Scientist: A phenylalanine on one of the target's helices meets both the framework and the loops of this nanobody. The target is a nucleotidyltransferase family protein from Desulfobacterales.

Target sequence: MREKNLSLDEVLNVLKERKSIFEKKFGISAIGVFGSFANGKSGPGSDVDVVVKMVKPDLFYMVHIKEELENDYQTKVDIIHYRDKMNAFLKKRIDSEAVYV

Starting nanobody: QVQLVESGGGLVQAGGSLRLSCAASGLTVSFYDMGWFRQAPGKEREFVAAIYWDGSTRYADSVKGRFTISRDNSKNTQYLQMNSLKPEDTAVYYCAAVRYNPDDPGRIKPYWGQGTQVTVSS

Predicted structure:
């Protein structure tokens, strides 16, 4: 588990580096960060909240993305598939906070 | 409490066959997307095969035509039939189960087994 603070810039840089391969291999159309990193409230060991939009949703693709990002960040990643019909509070939070790369 | 227990691994000569089993407790396999991943020493864990809740399947290119995933709902178990095994199939094989969280169906929580070793000698 990572003991050092990640910055928002570090989080976004990893997503930028991974975006094109995730598009090709896992069918995402967008990837971003929300939650504590996006609103400036992150601390040591904070989970990274990642949102994806997917052309063809597949839960094992989401598992693979989660695992690769956890290896990159050395901390827990919570991955969310964005949909038109989803939990209203979570959707509102993502719509207001998410930083897409 | 969810548990996934793999069995059926072992040592086999190249060209041989093995059948892996993953017995589940604490979940019902027909409600989940079930899958197999593998990890060779010094490598990242990689996808092998999946059988989705609707019965459809997907395979990694490296195993297509050689491996077959299936499930037996009455035994709450999924299987991976591995034919025409190659030394490069040598790895620890992990059972996986995932579905959408009913309370937050955009979020996932994967469950993993402990793994079973498959060794293919040349």
């Amino acid at each position: 588990m990572r003991e050092k603070n990640l910055s928002l810039d570090e989080v976004l840089n990893v997503l930028k580096e991974r975006k094109s391969i995730f598009e090709k291999k896992f069918g995402i159309s967008a990837i971003g960060v929300f939650g504590s990193f996006a609103n400036g409230k992150s601390g040591p060991g904070s989970d990274v909240d990642v949102v994806v939009k997917m052309v063809k949703p597949d839960l094992f693709y989401m598992v693979h993305i989660k695992e690769e990002l956890e290896n990159d960040y050395q901390t827990k990643v919570d991955i969310i598939h964005y949909r038109d019909k989803m939990n209203a509070f979570l959707k509102k939070r993502i719509d207001s906070e998410a930083v897409y790369v | 409490q969810v548990q996934l227990v793999e069995s059926g691994g072992g040592l086999v000569q190249a060209g041989g066959s093995l059948r892996l089993s993953c017995a589940a407790s604490g979940l019902t396999v027909s409600f989940y997307d079930m899958g197999w991943f593998r990890q060779a020493p010094g490598k990242e864990r990689e996808f092998v095969a999946a059988i989705y809740w609707d019965g459809s399947t997907r395979y990694a290119d490296s195993v297509k035509g050689r491996f077959t995933i299936s499930r037996d709902n009455s035994k709450n178990t999924q299987y991976l039939q591995m034919n025409s095994l190659k030394p490069e199939d040598t790895a620890v094989y992990y059972c996986a189960a995932v579905r959408y969280n009913p309370d937050d169906p955009g979020r996932i929580k994967p469950y993993w087994g402990q793994g079973t070793q498959v060794t293919v000698s040349s």

Colleague: That is Phe60, numbering each chain sequentially, nanobody included. All structures and binding outcomes here are computed, and none is measured. Edited residues are the binder's, and the partners we name are the target's.

Scientist: Arg58 forms a salt bridge with the target's Asp58 and rests on Tyr61, while Gly106 hydrogen-bonds to His81, backbone to backbone. Does changing arginine 58 to tyrosine and glycine 106 to arginine improve affinity?

Colleague: No, predicted affinity drops sharply, and the mutant has no reliable placement. Tyrosine cannot keep the salt bridge, but either edit could be responsible.

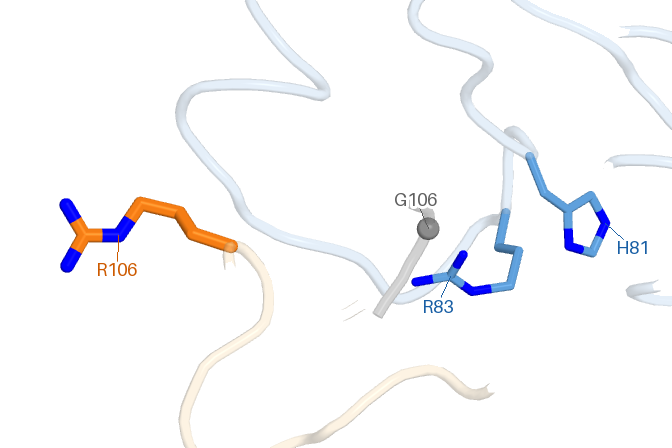
Glycine 106 to arginine near target His81 and Arg83, overlaid on the earlier pose, with the old side chain gray, the new orange and target residues blue. Each close-up shows one of several predicted models, with close polar atoms joined by dashes; the text counts only contacts that most of the models share.

Scientist: Asp33 lies against Phe60. Is the target bound less tightly after aspartate 33 to glutamate?

Colleague: Yes, less tightly in the prediction, and the pose becomes uncertain. Perhaps a longer acid fits poorly beside the ring.

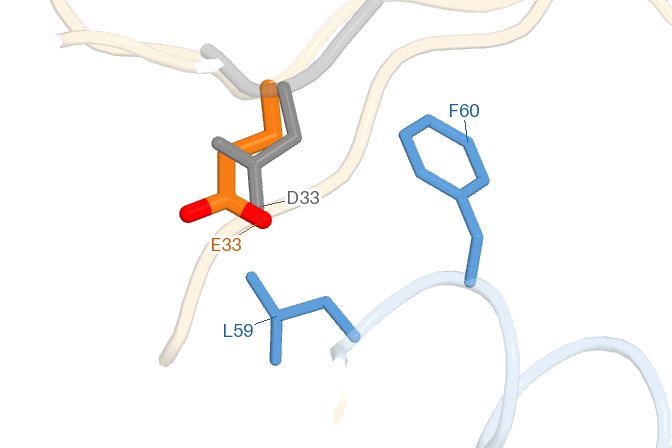
Aspartate 33 to glutamate, with target Leu59 and Phe60.

Scientist: Met34 grazes Phe60, and Asp103 has no stable partner. Is the mutant with methionine 34 to tyrosine and aspartate 103 to leucine a worse binder than the working design?

Colleague: Yes, it is predicted to be worse. Neither position changes its contacts, and the binder's Phe37 gains His64, so the interface doesn't explain the loss.

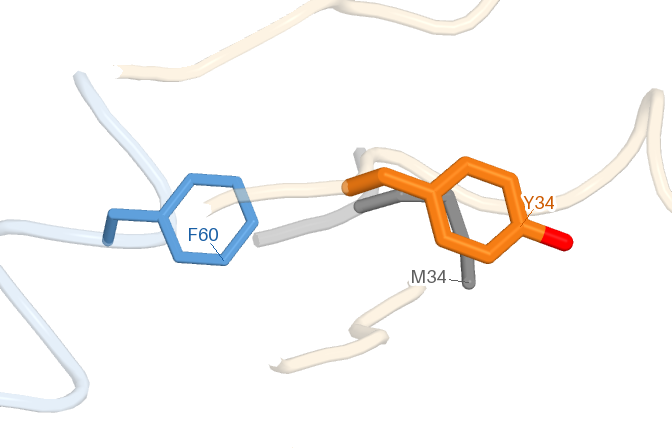
Methionine 34 to tyrosine, with target Phe60.

Scientist: Gly106 pairs with His81, and Ile108 sits against Met62, Val63 and Ile79. With glycine 106 to tyrosine and isoleucine 108 to serine, do we lose affinity?

Colleague: Yes, computed affinity falls steeply, with no dependable pose. Serine probably leaves that hydrophobic patch uncovered, though tyrosine's bulk may also matter.

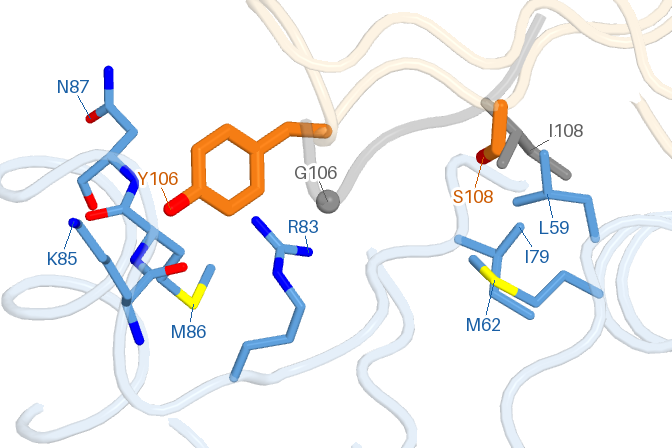
Glycine 106 to tyrosine and isoleucine 108 to serine, overlaid on the earlier pose near target Met62, Ile79 and Arg83.

Scientist: Ala96 only brushes Phe60. Does alanine 96 to isoleucine improve affinity?

Colleague: Yes, predicted affinity improves, and this becomes the working design. Isoleucine reaches both Phe60 and Val63, probably filling nonpolar space that alanine leaves empty.

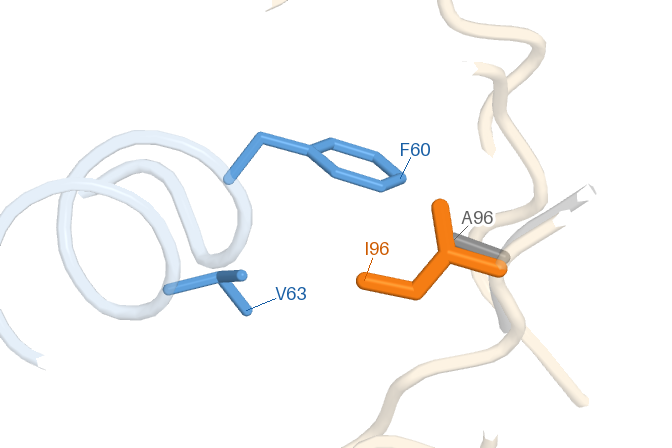
Alanine 96 to isoleucine, with target Phe60 and Val63.

Scientist: Ile96 now covers that pair, while Tyr100 contacts Leu59, Met62 and His81, hydrogen-bonding to the histidine. Does the hold loosen after isoleucine 96 to asparagine and tyrosine 100 to serine?

Colleague: No, modelled binding is about equally tight. Both new residues make only glancing contact, so the tie is unexplained. The working design stays.

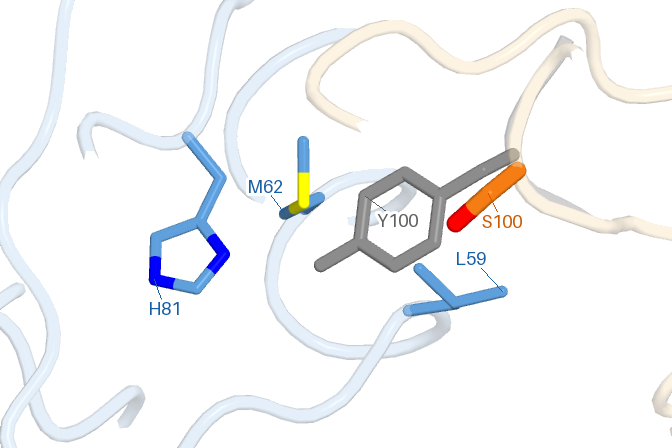
Tyrosine 100 to serine, with target Leu59, Met62 and His81.

Scientist: Arg107 forms salt bridges with Asp49 and Asp78, leans on Ile80 and lies near the like-charged Arg93. Is the arginine 107 to glutamine mutant worse?

Colleague: No, the predictions are comparable, and arginine stays. Glutamine rests against Asp78 and Ile80. Relief from repulsion may offset the lost bridges, or they may contribute little.

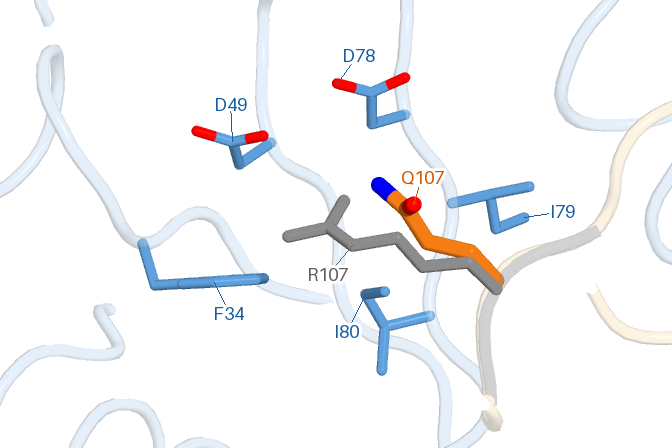
Arginine 107 to glutamine, with target Asp49, Asp78 and Ile80.

Scientist: Gly35 skims Phe60, Tyr100 bonds to His81, and Asp104 skims Leu90. Do we lose affinity with glycine 35 to glutamine, tyrosine 100 to histidine and aspartate 104 to glycine?

Colleague: Yes, predicted affinity falls heavily, and no pose is trustworthy. Glutamine might crowd Phe60, but the edits cannot be separated.

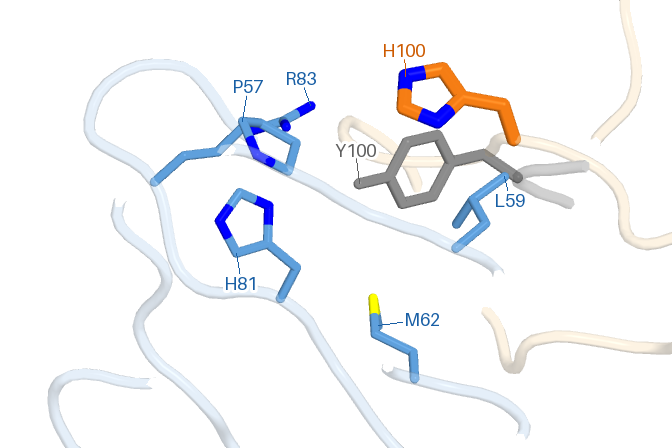
Tyrosine 100 to histidine, with target Leu59, Met62 and His81.

Scientist: Arg99 grazes Leu59, beside Tyr100's patch, and Ile108 covers Met62, Val63 and Ile79. Do arginine 99 to phenylalanine, tyrosine 100 to leucine and isoleucine 108 to glycine improve affinity?

Colleague: No, computed affinity drops sharply, without a settled pose. Stripping Ile108 again accompanies a large loss, which suggests its bulk matters without proving it.

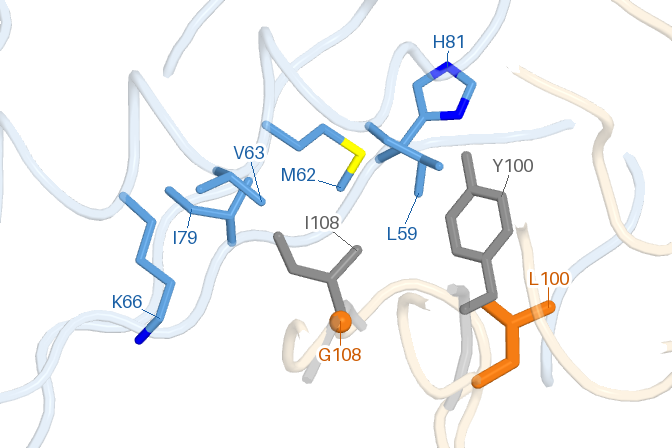
Isoleucine 108 to glycine and tyrosine 100 to leucine, with target Leu59, Met62, Val63 and Ile79.

Scientist: Ile96 meets Phe60 and Val63, and Arg107 bridges Asp49 and Asp78. Is binding looser after isoleucine 96 to serine and arginine 107 to lysine?

Colleague: Yes, it is predicted to be looser. Serine keeps only Phe60, lysine bridges only Asp78, and the binder's Tyr52 leaves Phe60. Thinner packing may contribute, though the mutant with Asn96 holds level despite that.

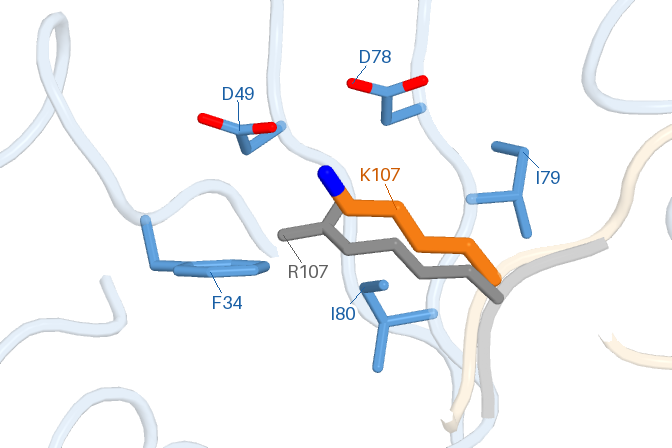
Arginine 107 to lysine, with target Asp49, Asp78 and Ile80.

Scientist: Gly106 has its backbone bond to His81. Is the glycine 106 to threonine mutant worse?

Colleague: No, they are comparable in the model, and glycine stays. Threonine keeps the bond and adds Met86 and Leu90. Losses elsewhere, including the binder's Pro110 leaving Val63, may cancel the gains.

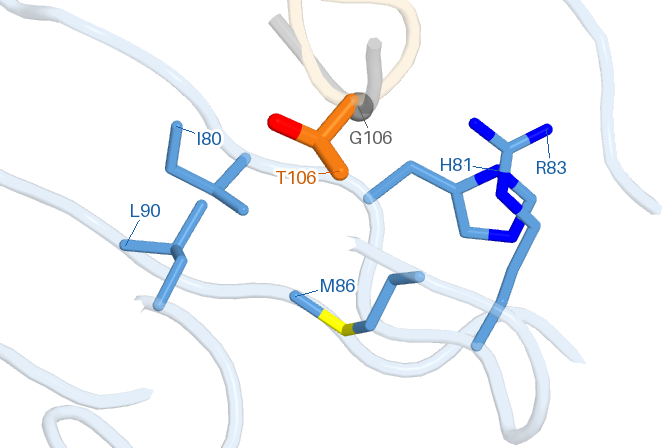
Glycine 106 to threonine, with target His81, Met86 and Leu90.

Scientist: Met34 brushes Phe60, Tyr52 hydrogen-bonds to Asp58 and lies on Phe60, and Tyr100 bonds to His81. Do methionine 34 to leucine, tyrosine 52 to phenylalanine and tyrosine 100 to glycine cost affinity?

Colleague: Yes, predicted affinity falls. Leu34 still brushes Phe60, but Phe52 only grazes Asp58, and Gly100 only grazes Leu59. The missing hydroxyl at 52 is one plausible cause.

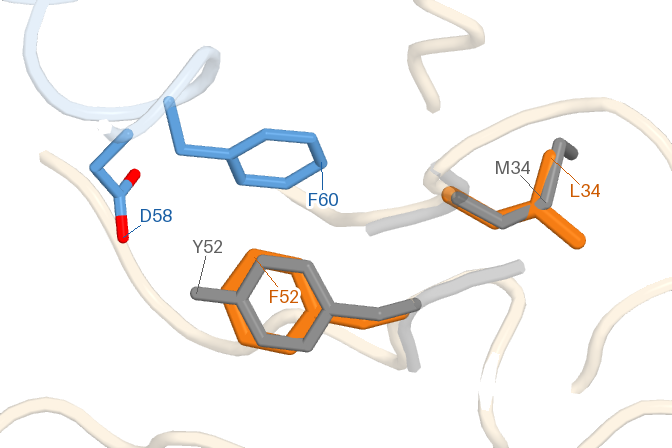
Tyrosine 52 to phenylalanine and methionine 34 to leucine, with target Asp58 and Phe60.

Scientist: Given Tyr52's contacts with Asp58 and Phe60, does tyrosine 52 to tryptophan alone improve affinity?

Colleague: No, modelled affinity drops greatly. Tryptophan touches both but loses the hydrogen bond, suggesting that packing cannot replace a polar partner for Asp58.

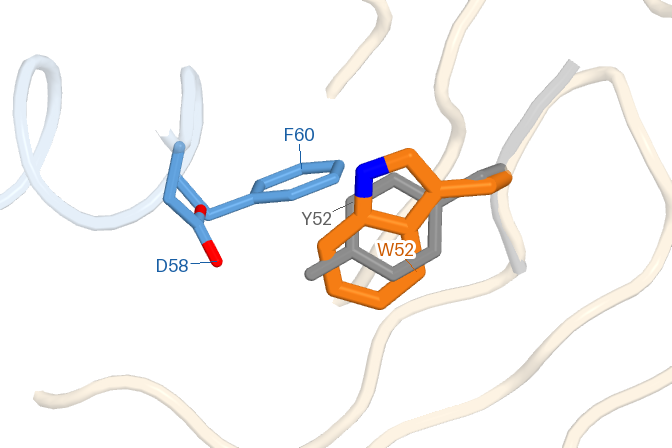
Tyrosine 52 to tryptophan, with target Asp58 and Phe60.

Scientist: Gly35 skims Phe60, which Tyr52 touches along with Asp58. Is the target held less tightly after glycine 35 to aspartate and tyrosine 52 to serine?

Colleague: Yes, much less tightly in the prediction. Serine loses steady contact, aspartate presses against Phe60, and the binder's Ile96 loses Phe60 and Val63. A charge there may disrupt the hydrophobic packing.

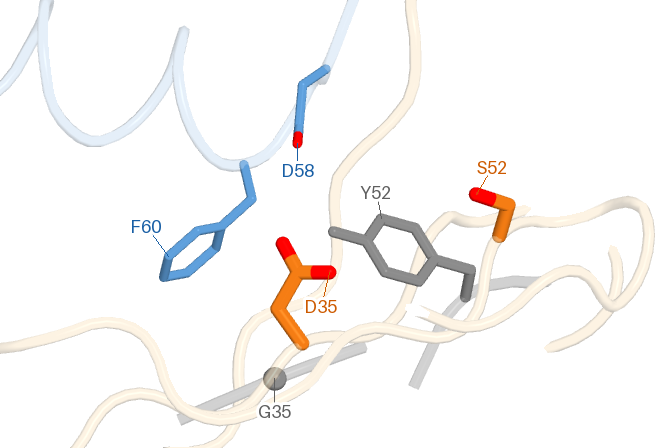
Tyrosine 52 to serine and glycine 35 to aspartate, with target Asp58 and Phe60.

Scientist: Trp53 has no stable partner, while Tyr100 contacts Leu59, Met62 and His81. Is the mutant with tryptophan 53 to alanine and tyrosine 100 to proline worse?

Colleague: No, it is predicted to be better, and becomes the working design. Alanine makes no steady contact and proline keeps only Leu59, so contacts don't explain the gain. Loop shape might.

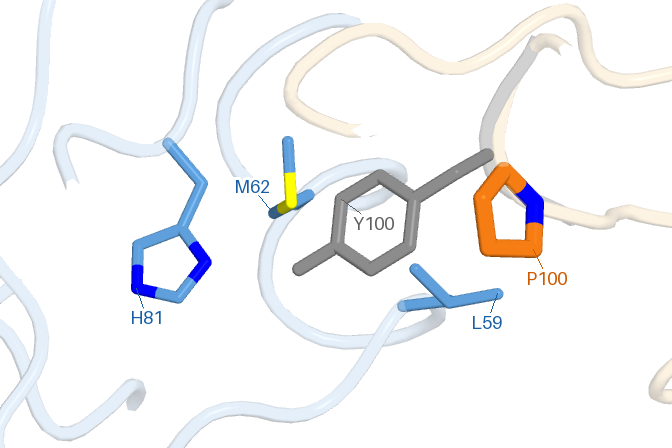
Tyrosine 100 to proline, with target Leu59, Met62 and His81.

Scientist: Tyr52 bonds to Asp58, Val98 meets Leu59, Phe60 and Val63, and Gly106 pairs with His81. Do we lose affinity with tyrosine 52 to glutamine, valine 98 to phenylalanine and glycine 106 to aspartate?

Colleague: Yes, computed affinity falls steeply. Phenylalanine keeps valine's partners, and aspartate gains Met86, Asn87, Leu90 and a salt bridge to Arg83. Losing the bonds to Asp58 and His81 may outweigh all that.

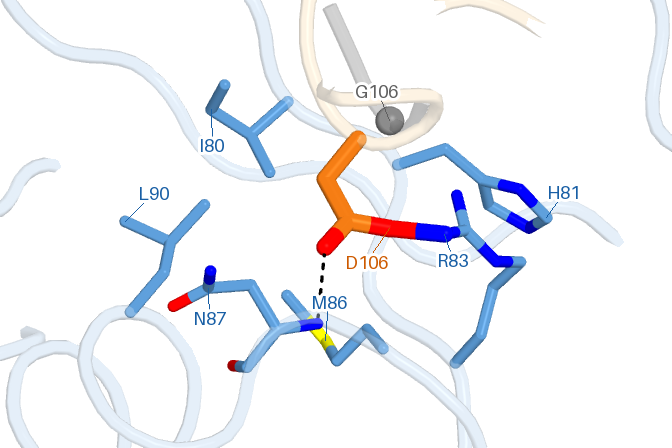
Glycine 106 to aspartate, with target His81, Arg83, Met86 and Asn87.

Scientist: Tyr52 contacts Asp58 and Phe60, Pro100 touches Leu59, and Pro110 rests on Val63 and Lys66. Do tyrosine 52 to lysine, proline 100 to tyrosine and proline 110 to leucine improve affinity?

Colleague: Yes, predicted affinity improves, and all three are kept. Lysine forms a salt bridge with Asp58, tyrosine regains Met62 and His81 and adds Arg83, and leucine keeps proline's partners. Charge pairing plausibly helps, though no edit is isolated.

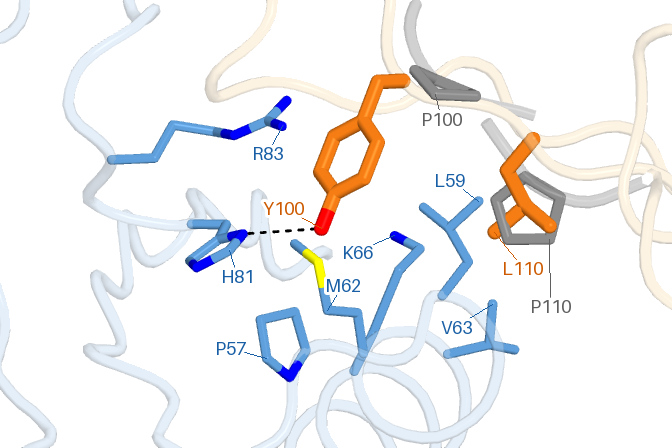
Proline 100 to tyrosine and proline 110 to leucine, with target Leu59, Val63, Lys66 and His81.

Scientist: Which design is best overall?

Colleague: That one, predicted to bind far better than the start through a confidently modelled interface. Its net changes are Lys52, Ala53, Ile96 and Leu110.

Final sequence: QVQLVESGGGLVQAGGSLRLSCAASGLTVSFYDMGWFRQAPGKEREFVAAIKADGSTRYADSVKGRFTISRDNSKNTQYLQMNSLKPEDTAVYYCIAVRYNPDDPGRIKLYWGQGTQVTVSS

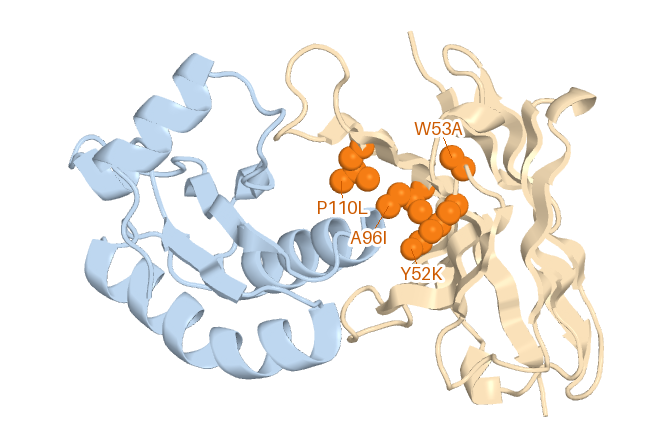
The final complex, target pale blue and binder pale orange, with side chains that differ from the start as orange spheres.

Scientist: What does this target want from a binder?

Colleague: The predictions favor nonpolar cover for the target's Leu59, Phe60, Met62 and Val63, supplied by the binder's Phe37, Phe47, Ile96, Val98, Ile108, Leu110 and Trp112. Only Ile96 shows a gain on its own.

Around that patch, they favor polar partners: binder Lys52 and Arg58 for target Asp58, binder Arg45 for target Glu67, and glycine or threonine at binder 106 to keep the backbone bond to target His81. Binder position 100 accepts varied residues, and 107 need not be charged.

They argue against glutamate at binder 33 and against residues at 52 that fail to bond with the target's Asp58. Less certainly, since the edits come in combinations, avoid shrinking the binder's Ile108 or replacing its Gly35 with a larger polar residue.